Computed effects of mutations in a nanobody against a TonB C-terminal domain-containing protein

The target was a TonB C-terminal domain-containing protein from Alteromonas, possibly one domain of a longer chain. TonB itself helps power transport across the outer membrane of Gram-negative bacteria. Its sequence was: MKYAFLASVFTLLSFNVHAVDVFGAVEITHLSPEKAERIWEREKQVMPRSPKAMAMKSVRGCSVFKFDVTEEGKVKNLELVSSLPEAKHFKPVKKLIKGWDWKVIEGKAKANEQKLVRLDFCMNRESSESVEAQCKAQTQLACE

The binder was a nanobody of 112 residues, numbered here sequentially along the chain rather than by an antibody scheme. The starting design was: EVQLVESGGGLVQAGGSLRLSCVASGIDFSRGLQAWYRQPPGNERDWVATIFRRVTMYADSVKGRFTVSRDNAKNTLYLQMNSLEPEDTATYYCWDYGRNIWGQGTLVTVSS

In silico complex, binder last:
Amino acid sequence: MKYAFLASVFTLLSFNVHAVDVFGAVEITHLSPEKAERIWEREKQVMPRSPKAMAMKSVRGCSVFKFDVTEEGKVKNLELVSSLPEAKHFKPVKKLIKGWDWKVIEGKAKANEQKLVRLDFCMNRESSESVEAQCKAQTQLACE
Amino acid sequence: EVQLVESGGGLVQAGGSLRLSCVASGIDFSRGLQAWYRQPPGNERDWVATIFRRVTMYADSVKGRFTVSRDNAKNTLYLQMNSLEPEDTATYYCWDYGRNIWGQGTLVTVSS
Repeated sequence: MKYAFLASVFTLLSFNVHAVDVFGAVEITHLSPEKAERIWEREKQVMPRSPKAMAMKSVRGCSVFKFDVTEEGKVKNLELVSSLPEAKHFKPVKKLIKGWDWKVIEGKAKANEQKLVRLDFCMNRESSESVEAQCKAQTQLACE
Repeated sequence: EVQLVESGGGLVQAGGSLRLSCVASGIDFSRGLQAWYRQPPGNERDWVATIFRRVTMYADSVKGRFTVSRDNAKNTLYLQMNSLEPEDTATYYCWDYGRNIWGQGTLVTVSS
């Protein structure tokens, strides 16, 4: 009697659960005033991060805000004008805008300036470069 | 081809009214942002008014006297100018944000 030892190679199928990389971008579009007519600019030009509450809920889309920058450089009369999706998703953006520091553009005199500013929030799973390009393209779409 | 054409300028006495029009072709105003600017003789171009959806914004010098509006069916931007003053004398320009284009302008002269 020959006992054939069948060596069963049990290949363990490893299901690799990889952390899913999520890449985010924020774009700021100054809709009004026209560039040459602007008085106030943000002191720090670096794009902000998405507010934590929005990032935790994977909020994407756009929002348009109206506000004044006073002759003292303070934000007043801040109002959400339009958004996609609904306005409730962009409530944390008000605190973000109120936290910006403003400086007078060289060659301009301090005065009250009414601004219309759009913020776009984008996310994808491809790369930082891809999400930045996506977000720049998104700024060309309607925000409503 | 995208074009903006302003009209309705002219000579008017102080205290008078004018309505300016800006007709667009090759672009749809209805979902965009448009503005009126003006250039007084020998001076820089000044912002006058902006319209985006239901939001209108005005320079302090024209608040309460000027009204910007849009007729989307006619693809036309308007500026109603009331209680005109000599300081309102300028060439008035229509501007579209999305294409960053300007009209040729329409001259408004306010005599005292």

The structures were predicted, and every effect on binding was read from a structure prediction model's scoring of the interface; nothing was measured, and whether any of these designs really binds is unknown.

In its modelled pose, the starting design lay across target strands carrying Leu31, Ser32, Val64, Lys66, Glu79, Val81, Ser82 and Gln114 to Leu116, with Pro33, Glu34 and Glu144 in nearby loops and Glu37 in a helix. The site was thus a greasy patch edged by charged residues, several of them acidic. From CDR2, binder Phe52 packed against target Val64, Val81 and Leu116, Met57 lay on Lys66, Gln114 and Lys115, and Thr50 hydrogen-bonded to Ser32. Binder Arg31 and Arg53 formed salt bridges with Glu144. Leu33 in CDR1 covered Leu31 and Leu116, while framework Tyr37 and Trp47 and CDR3 residues Trp95 and Tyr97 completed the contact. Arg54, in CDR2, had no steady target contact.

The first candidate carried p.Arg54His in CDR2. Predicted binding was much stronger, and the mutation was kept in the template. Where Arg54 had made no lasting contact, His54 hydrogen-bonded to target Glu79 and packed against Val81. A plausible reason is that histidine offered both a polar group for the acid and a flat ring for the valine. The whole pose also shifted, so the gain may not be entirely local.

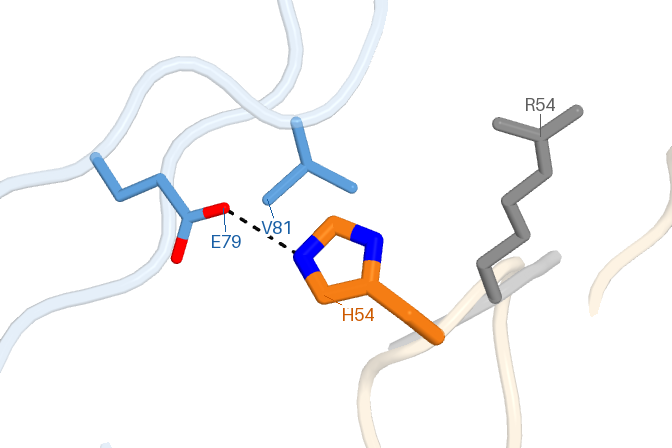
Close-up of p.Arg54His with target residues Glu79 and Val81; the old side chain is gray, the new one orange and the target blue. Only one of the repeated predictions is pictured each time, with dashes for its possible hydrogen bonds; the text goes by what most predictions agree on, which may be fewer bonds.

The next candidate had p.Thr50Ile, also in CDR2. The modelled interaction got weaker, and the template stayed unchanged. Thr50 had hydrogen-bonded to target Ser32 and packed against it; Ile50 touched Leu31 and Ser32 but could not form the hydrogen bond. The added greasy contact probably did not repay that loss.

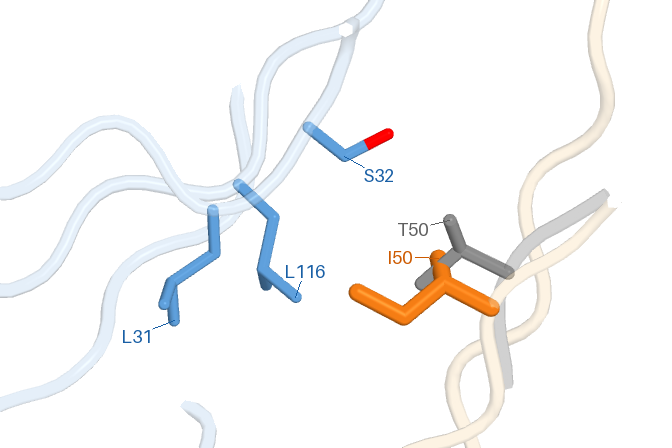
Close-up of p.Thr50Ile with target residues Leu31, Ser32 and Leu116.

Two neighboring CDR2 mutations, p.Arg53Asn and p.His54Ser, were then combined. Together they were computed to be highly unfavorable and were not kept. In the template, Arg53 packed on target Val81 and Ser82 and hydrogen-bonded to Ser82, while His54 held Glu79 and Val81. The model gave no reliable placement for the replacements. Both are smaller, which may have cost reach and packing, but the two effects cannot be separated.

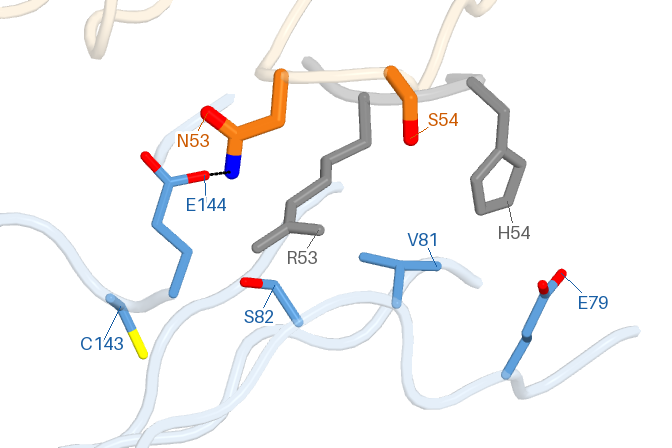
Close-up of p.Arg53Asn and p.His54Ser with target residues Glu79, Val81, Ser82, Cys143 and Glu144.

Another pair joined p.Arg53Thr to p.Ala59Tyr, at the end of CDR2. Predicted binding was much weaker, and the template was retained. Arg53 again stood to lose its contacts with target Val81 and Ser82, whereas Ala59 had only grazed Glu37. Threonine is shorter and uncharged, and tyrosine is far bulkier than alanine; either change could have contributed, and the uncertain pose does not show which.

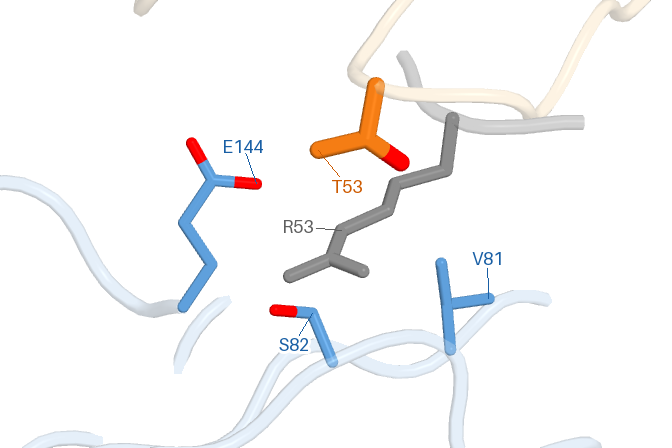
Close-up of p.Arg53Thr with target residues Val81, Ser82 and Glu144.

In CDR1, p.Leu33Phe was tested alone. It was computed to be unfavorable, and leucine stayed in the template. Leu33 packed on target Leu31; Phe33 did so too and also reached Leu116. The contacts therefore do not explain the loss, though the larger ring may have fitted less comfortably.

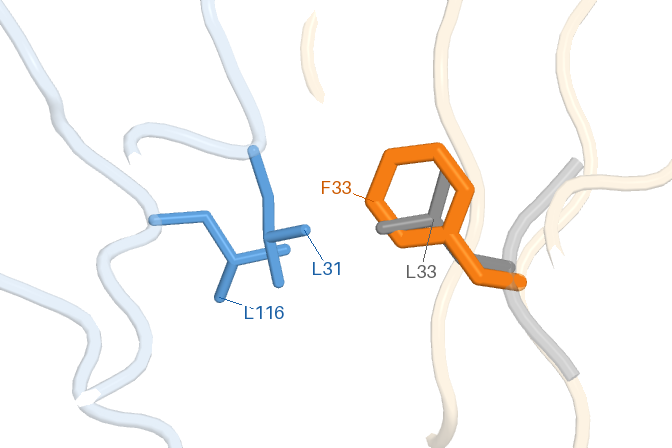
Close-up of p.Leu33Phe with target residues Leu31 and Leu116.

The mutation p.Phe52Val altered the middle of CDR2. The modelled interaction got much weaker, so Phe52 was retained. The phenylalanine had spread over target Val64, Val81, Ser82 and Leu116. Valine is also greasy but much smaller, and it probably left part of this patch unfilled; its own pose was too uncertain to read contacts from.

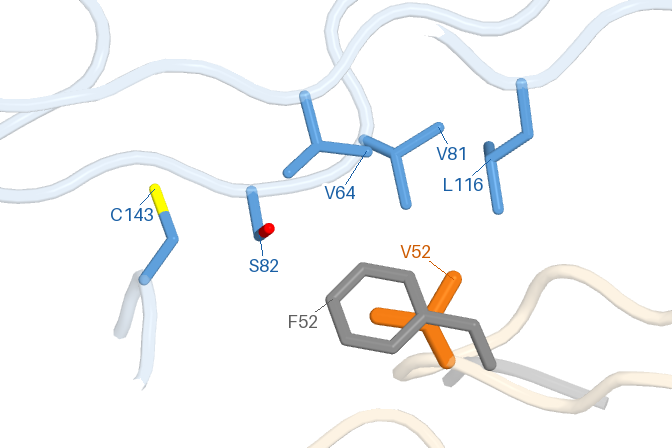
Close-up of p.Phe52Val with target residues Val64, Val81, Ser82, Leu116 and Cys143.

A second change at the CDR1 position, p.Leu33Ile, followed. Predicted binding was much weaker, and the template did not change. Leucine and isoleucine are equally greasy and the same size, so the difference presumably lay in shape, with isoleucine branching closer to the backbone. Leu33 had packed on target Leu31, but no dependable contact could be assigned to Ile33.

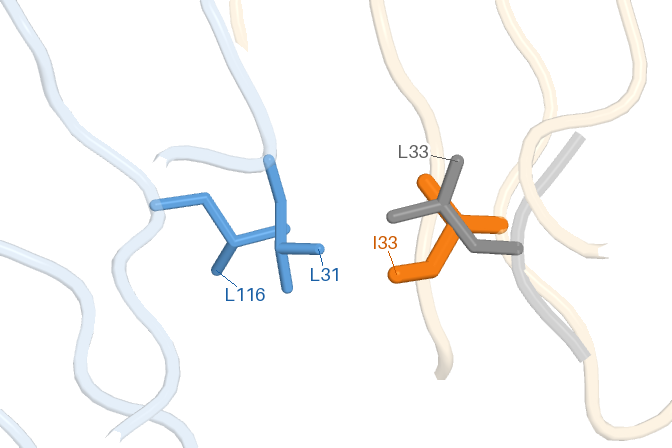
Close-up of p.Leu33Ile with target residues Leu31 and Leu116.

The next candidate paired p.Leu33Phe with p.Arg53Lys. The combination was computed to be highly unfavorable and was dropped. Phe33 again packed on target Leu31 and Leu116. Lys53 kept the packing of Arg53 on Val81 and Ser82 and gained a salt bridge with Glu144, but lost the hydrogen bond to Ser82. The listed contacts do not account for so large a drop.

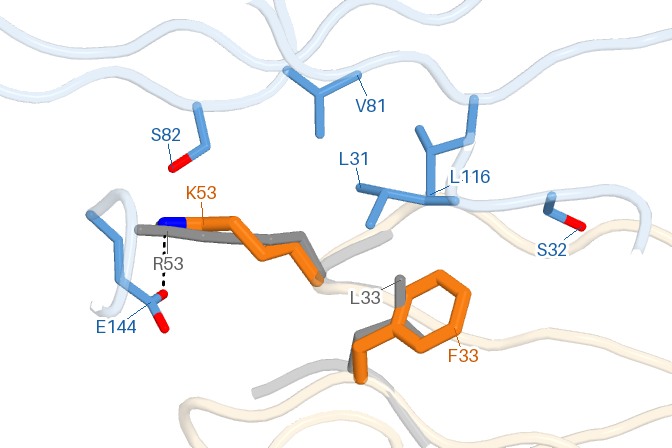
Close-up of p.Leu33Phe and p.Arg53Lys with target residues Leu31, Ser32, Val81, Ser82, Leu116 and Glu144.

Late in CDR2, p.Met57Asn was introduced. The modelled interaction became much weaker, and methionine was kept. Met57 had lain along target Ser32, Gln114, Lys115 and Leu116. Asparagine is shorter and more polar, so it was probably a poor substitute for that long, greasy contact, although its position was not confidently modelled.

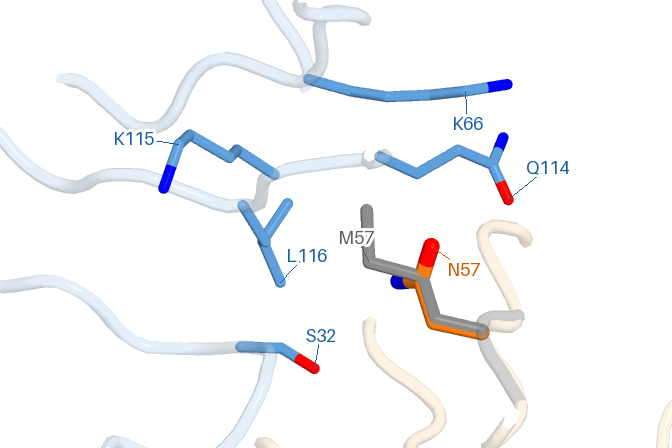
Close-up of p.Met57Asn, with the variant laid onto the earlier design's pose and target residues Ser32, Lys66, Gln114, Lys115 and Leu116 shown.

In CDR3, p.Tyr97Lys was tested. It was computed to be favorable and joined p.Arg54His in the template. Tyr97 had packed on target Leu31 and hydrogen-bonded to the backbone of Thr139. Lys97 still packed on Leu31 and formed a salt bridge with Glu34, a likely source of the gain because the charges are opposite. Tyr37 lost its hydrogen bond to Glu34 and Trp47 its packing on Pro33 and Glu34, while Trp95 now packed on Glu34.

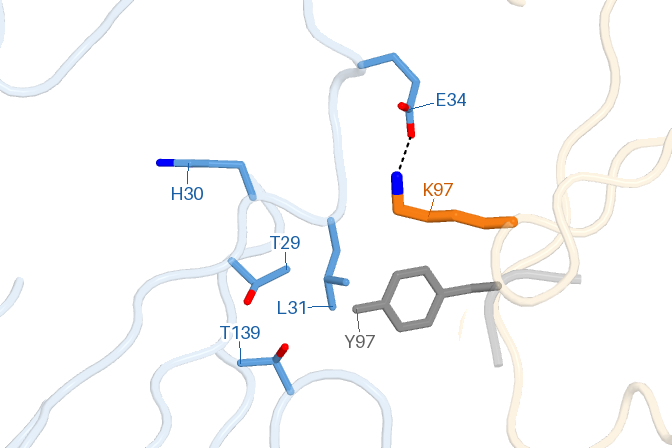
Close-up of p.Tyr97Lys with target residues Thr29, His30, Leu31, Glu34 and Thr139.

Two CDR2 mutations, p.Thr50His and p.Arg53Leu, came next. Predicted binding was much weaker, and neither was kept. His50 hydrogen-bonded to target Ser32, which Thr50 had only brushed in this template. Leu53 still packed on Val81 and touched Glu144, but being uncharged it could not keep arginine's salt bridge with Glu144. That loss is a reasonable suspect, though the pair was never split.

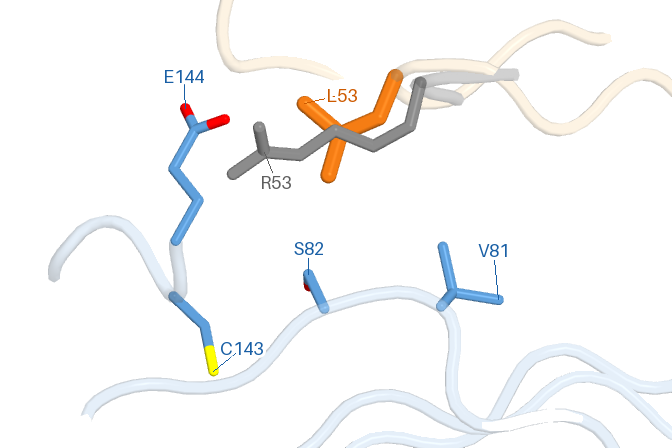
Close-up of p.Arg53Leu with target residues Val81, Ser82, Cys143 and Glu144.

The pair p.Leu33Phe and p.Phe52Ser spanned CDR1 and CDR2. It was computed to be highly unfavorable, leaving the template as it was. Phe52 had covered target Val64, Val81 and Leu116, and small, polar serine probably could not fill that greasy space. Neither new side chain had a trustworthy pose, and the share due to each is unknown.

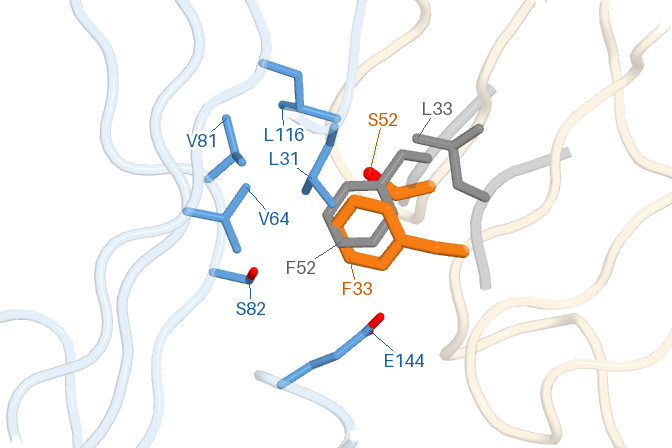
Close-up of p.Leu33Phe and p.Phe52Ser with target residues Leu31, Val64, Val81, Ser82, Leu116 and Glu144.

The next candidate combined p.Val55Ile and p.Tyr58Leu in CDR2. Predicted binding was essentially unchanged, and the mutations were not carried forward. Ile55 kept valine's packing on target Lys66 and Val81, as might be expected of so similar a side chain. Tyr58 had only skimmed Gln114, and Leu58 made no lasting contact, so little was exchanged at either position.

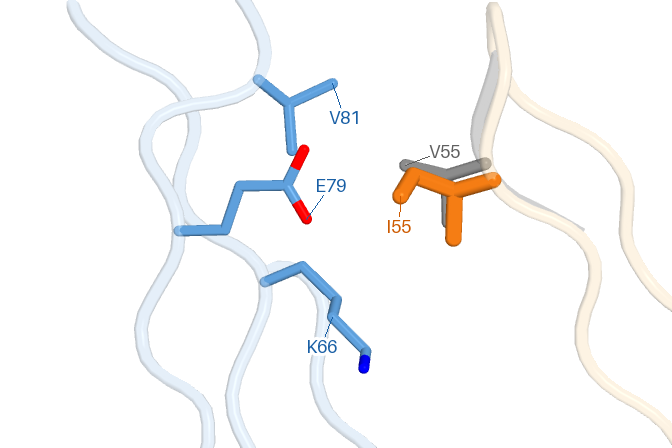
Close-up of p.Val55Ile with target residues Lys66, Glu79 and Val81.

With p.Phe52Ile and p.Lys97Arg, CDR2 and CDR3 changed together. The modelled interaction stayed about as strong, and the template was not updated. Ile52 still packed on target Val64, Val81 and Leu116. Arg97 kept Leu31 and hydrogen-bonded to the backbone of Thr139, but lost the salt bridge with Glu34 and came near Arg118, a like charge. Arg31 and Arg53 also lost their salt bridges with Glu144, while Tyr37 regained a hydrogen bond to Glu34. These gains and losses may have offset one another.

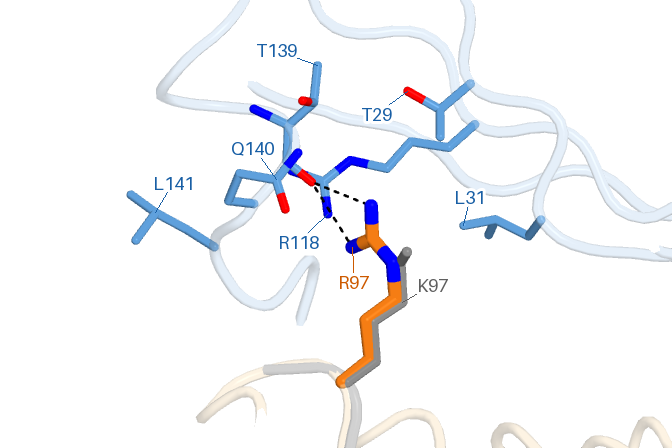
Close-up of p.Lys97Arg, with the old binder laid onto the new pose and target residues Thr29, Leu31, Arg118, Thr139, Gln140 and Leu141 shown.

The CDR2 pair p.Phe52Trp and p.Val55Gln was tried next. Together they were computed to be unfavorable, and both were left out. Trp52 packed on target Val64, Ser82 and Leu116 but no longer on Val81, and Gln55 lost its contact with Lys66. His54 also let go of Glu79 and Val81. The bulkier tryptophan may have disturbed its surroundings, but the polar glutamine could equally be to blame.

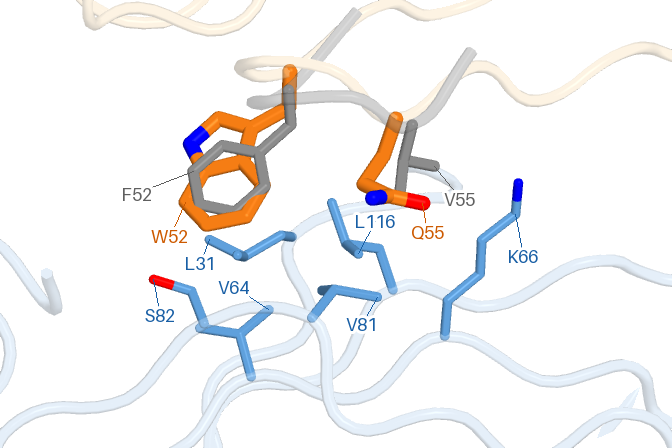
Close-up of p.Phe52Trp and p.Val55Gln with target residues Leu31, Val64, Lys66, Val81, Ser82 and Leu116.

A single change, p.Phe52His, returned to the same CDR2 position. Predicted binding was much weaker, and phenylalanine remained. His52 touched only target Leu116, giving up Val64 and Val81. Histidine is aromatic too, but smaller and more polar, which probably suited this greasy patch poorly.

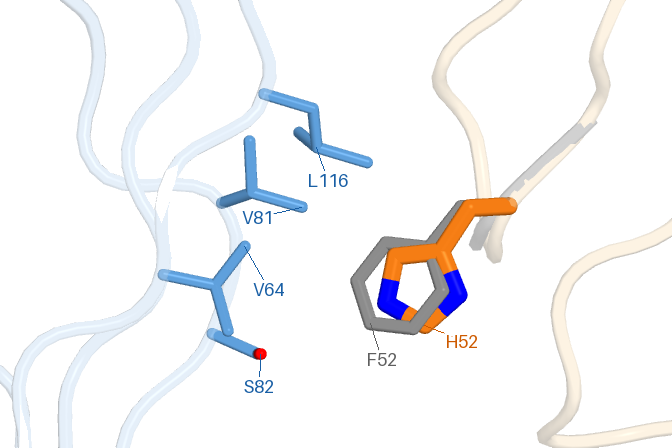
Close-up of p.Phe52His with target residues Val64, Val81, Ser82 and Leu116.

The mutations p.Val55Ala and p.Met57Leu were then made together in CDR2. Predicted binding was stronger, and both entered the template beside p.Arg54His and p.Tyr97Lys. Ala55 kept target Val81 but lost Lys66; Leu57 contacted Lys66, Gln114, Lys115 and Leu116 while leaving Ser32. Trp47 gained packing on Pro33 and a backbone hydrogen bond to Glu37. Greasy leucine evidently suited the strand surface, but the gain cannot be assigned to either mutation.

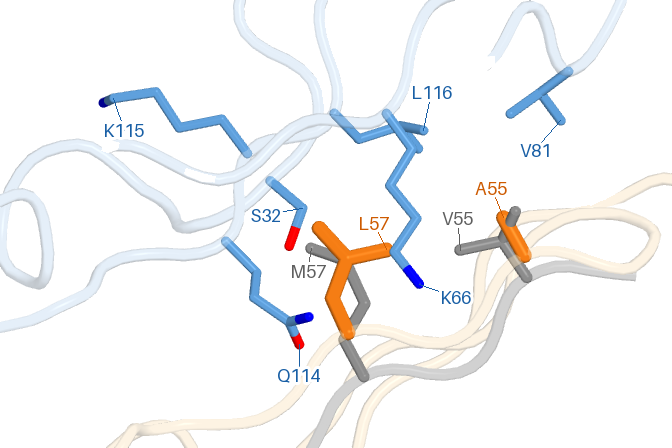
Close-up of p.Val55Ala and p.Met57Leu with target residues Ser32, Lys66, Val81, Gln114, Lys115 and Leu116.

The pair p.Thr50Ser and p.Ala55Glu was also placed in CDR2. The modelled interaction got much weaker, and the template stood. Ser50 kept the hydrogen bond to target Ser32 but not threonine's packing. Glu55 formed a salt bridge with Lys66, yet sat near Glu79, and His54 lost its hydrogen bond to that residue. Repulsion between the two acids may have outweighed the new salt bridge.

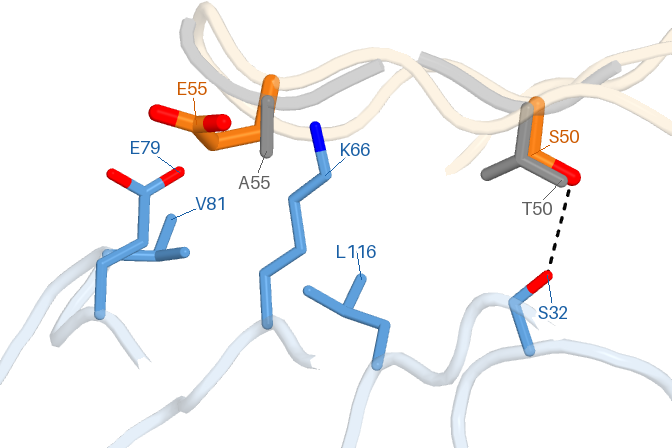
Close-up of p.Thr50Ser and p.Ala55Glu with target residues Ser32, Lys66, Glu79, Val81 and Leu116.

The best design overall therefore carried p.Arg54His, p.Val55Ala, p.Met57Leu and p.Tyr97Lys, and its predicted binding was much stronger than that of the starting design. Its sequence was: EVQLVESGGGLVQAGGSLRLSCVASGIDFSRGLQAWYRQPPGNERDWVATIFRHATLYADSVKGRFTVSRDNAKNTLYLQMNSLEPEDTATYYCWDKGRNIWGQGTLVTVSS

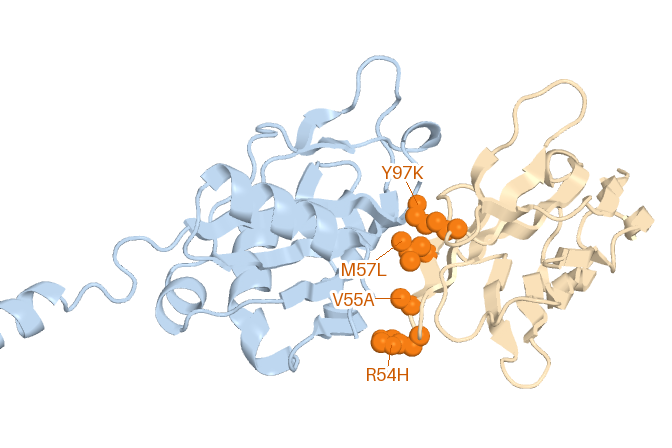
The whole final complex, with the target in pale blue, the binder in pale orange and the side chains that differ from the start as orange spheres.

For this target, the predictions favor a greasy CDR2 core bordered by polar and charged contacts. Position 52 needs a sizeable greasy side chain over Val64, Val81 and Leu116: phenylalanine served well, isoleucine was tolerated alongside another change, and valine and histidine were poor. Position 57 wants a long, greasy residue, leucine or methionine, rather than asparagine. Leucine was the best residue tried at 33; phenylalanine and isoleucine were both worse.

Around this core, His54 is favored for reaching Glu79 and Val81, and Thr50 for combining a hydrogen bond to Ser32 with packing. Arg53 is best left alone, since every candidate that replaced it fared much worse, even with lysine, though always alongside another mutation. Position 55 accepts small or modest greasy residues, while an acid near Glu79 looks risky. At 97, lysine pairs well with Glu34; arginine was no better in the one combination tried. More broadly, the predictions advise against shrinking or polarizing the greasy core, and against judging a mutation by new contacts alone, because several candidates gained contacts and still scored worse.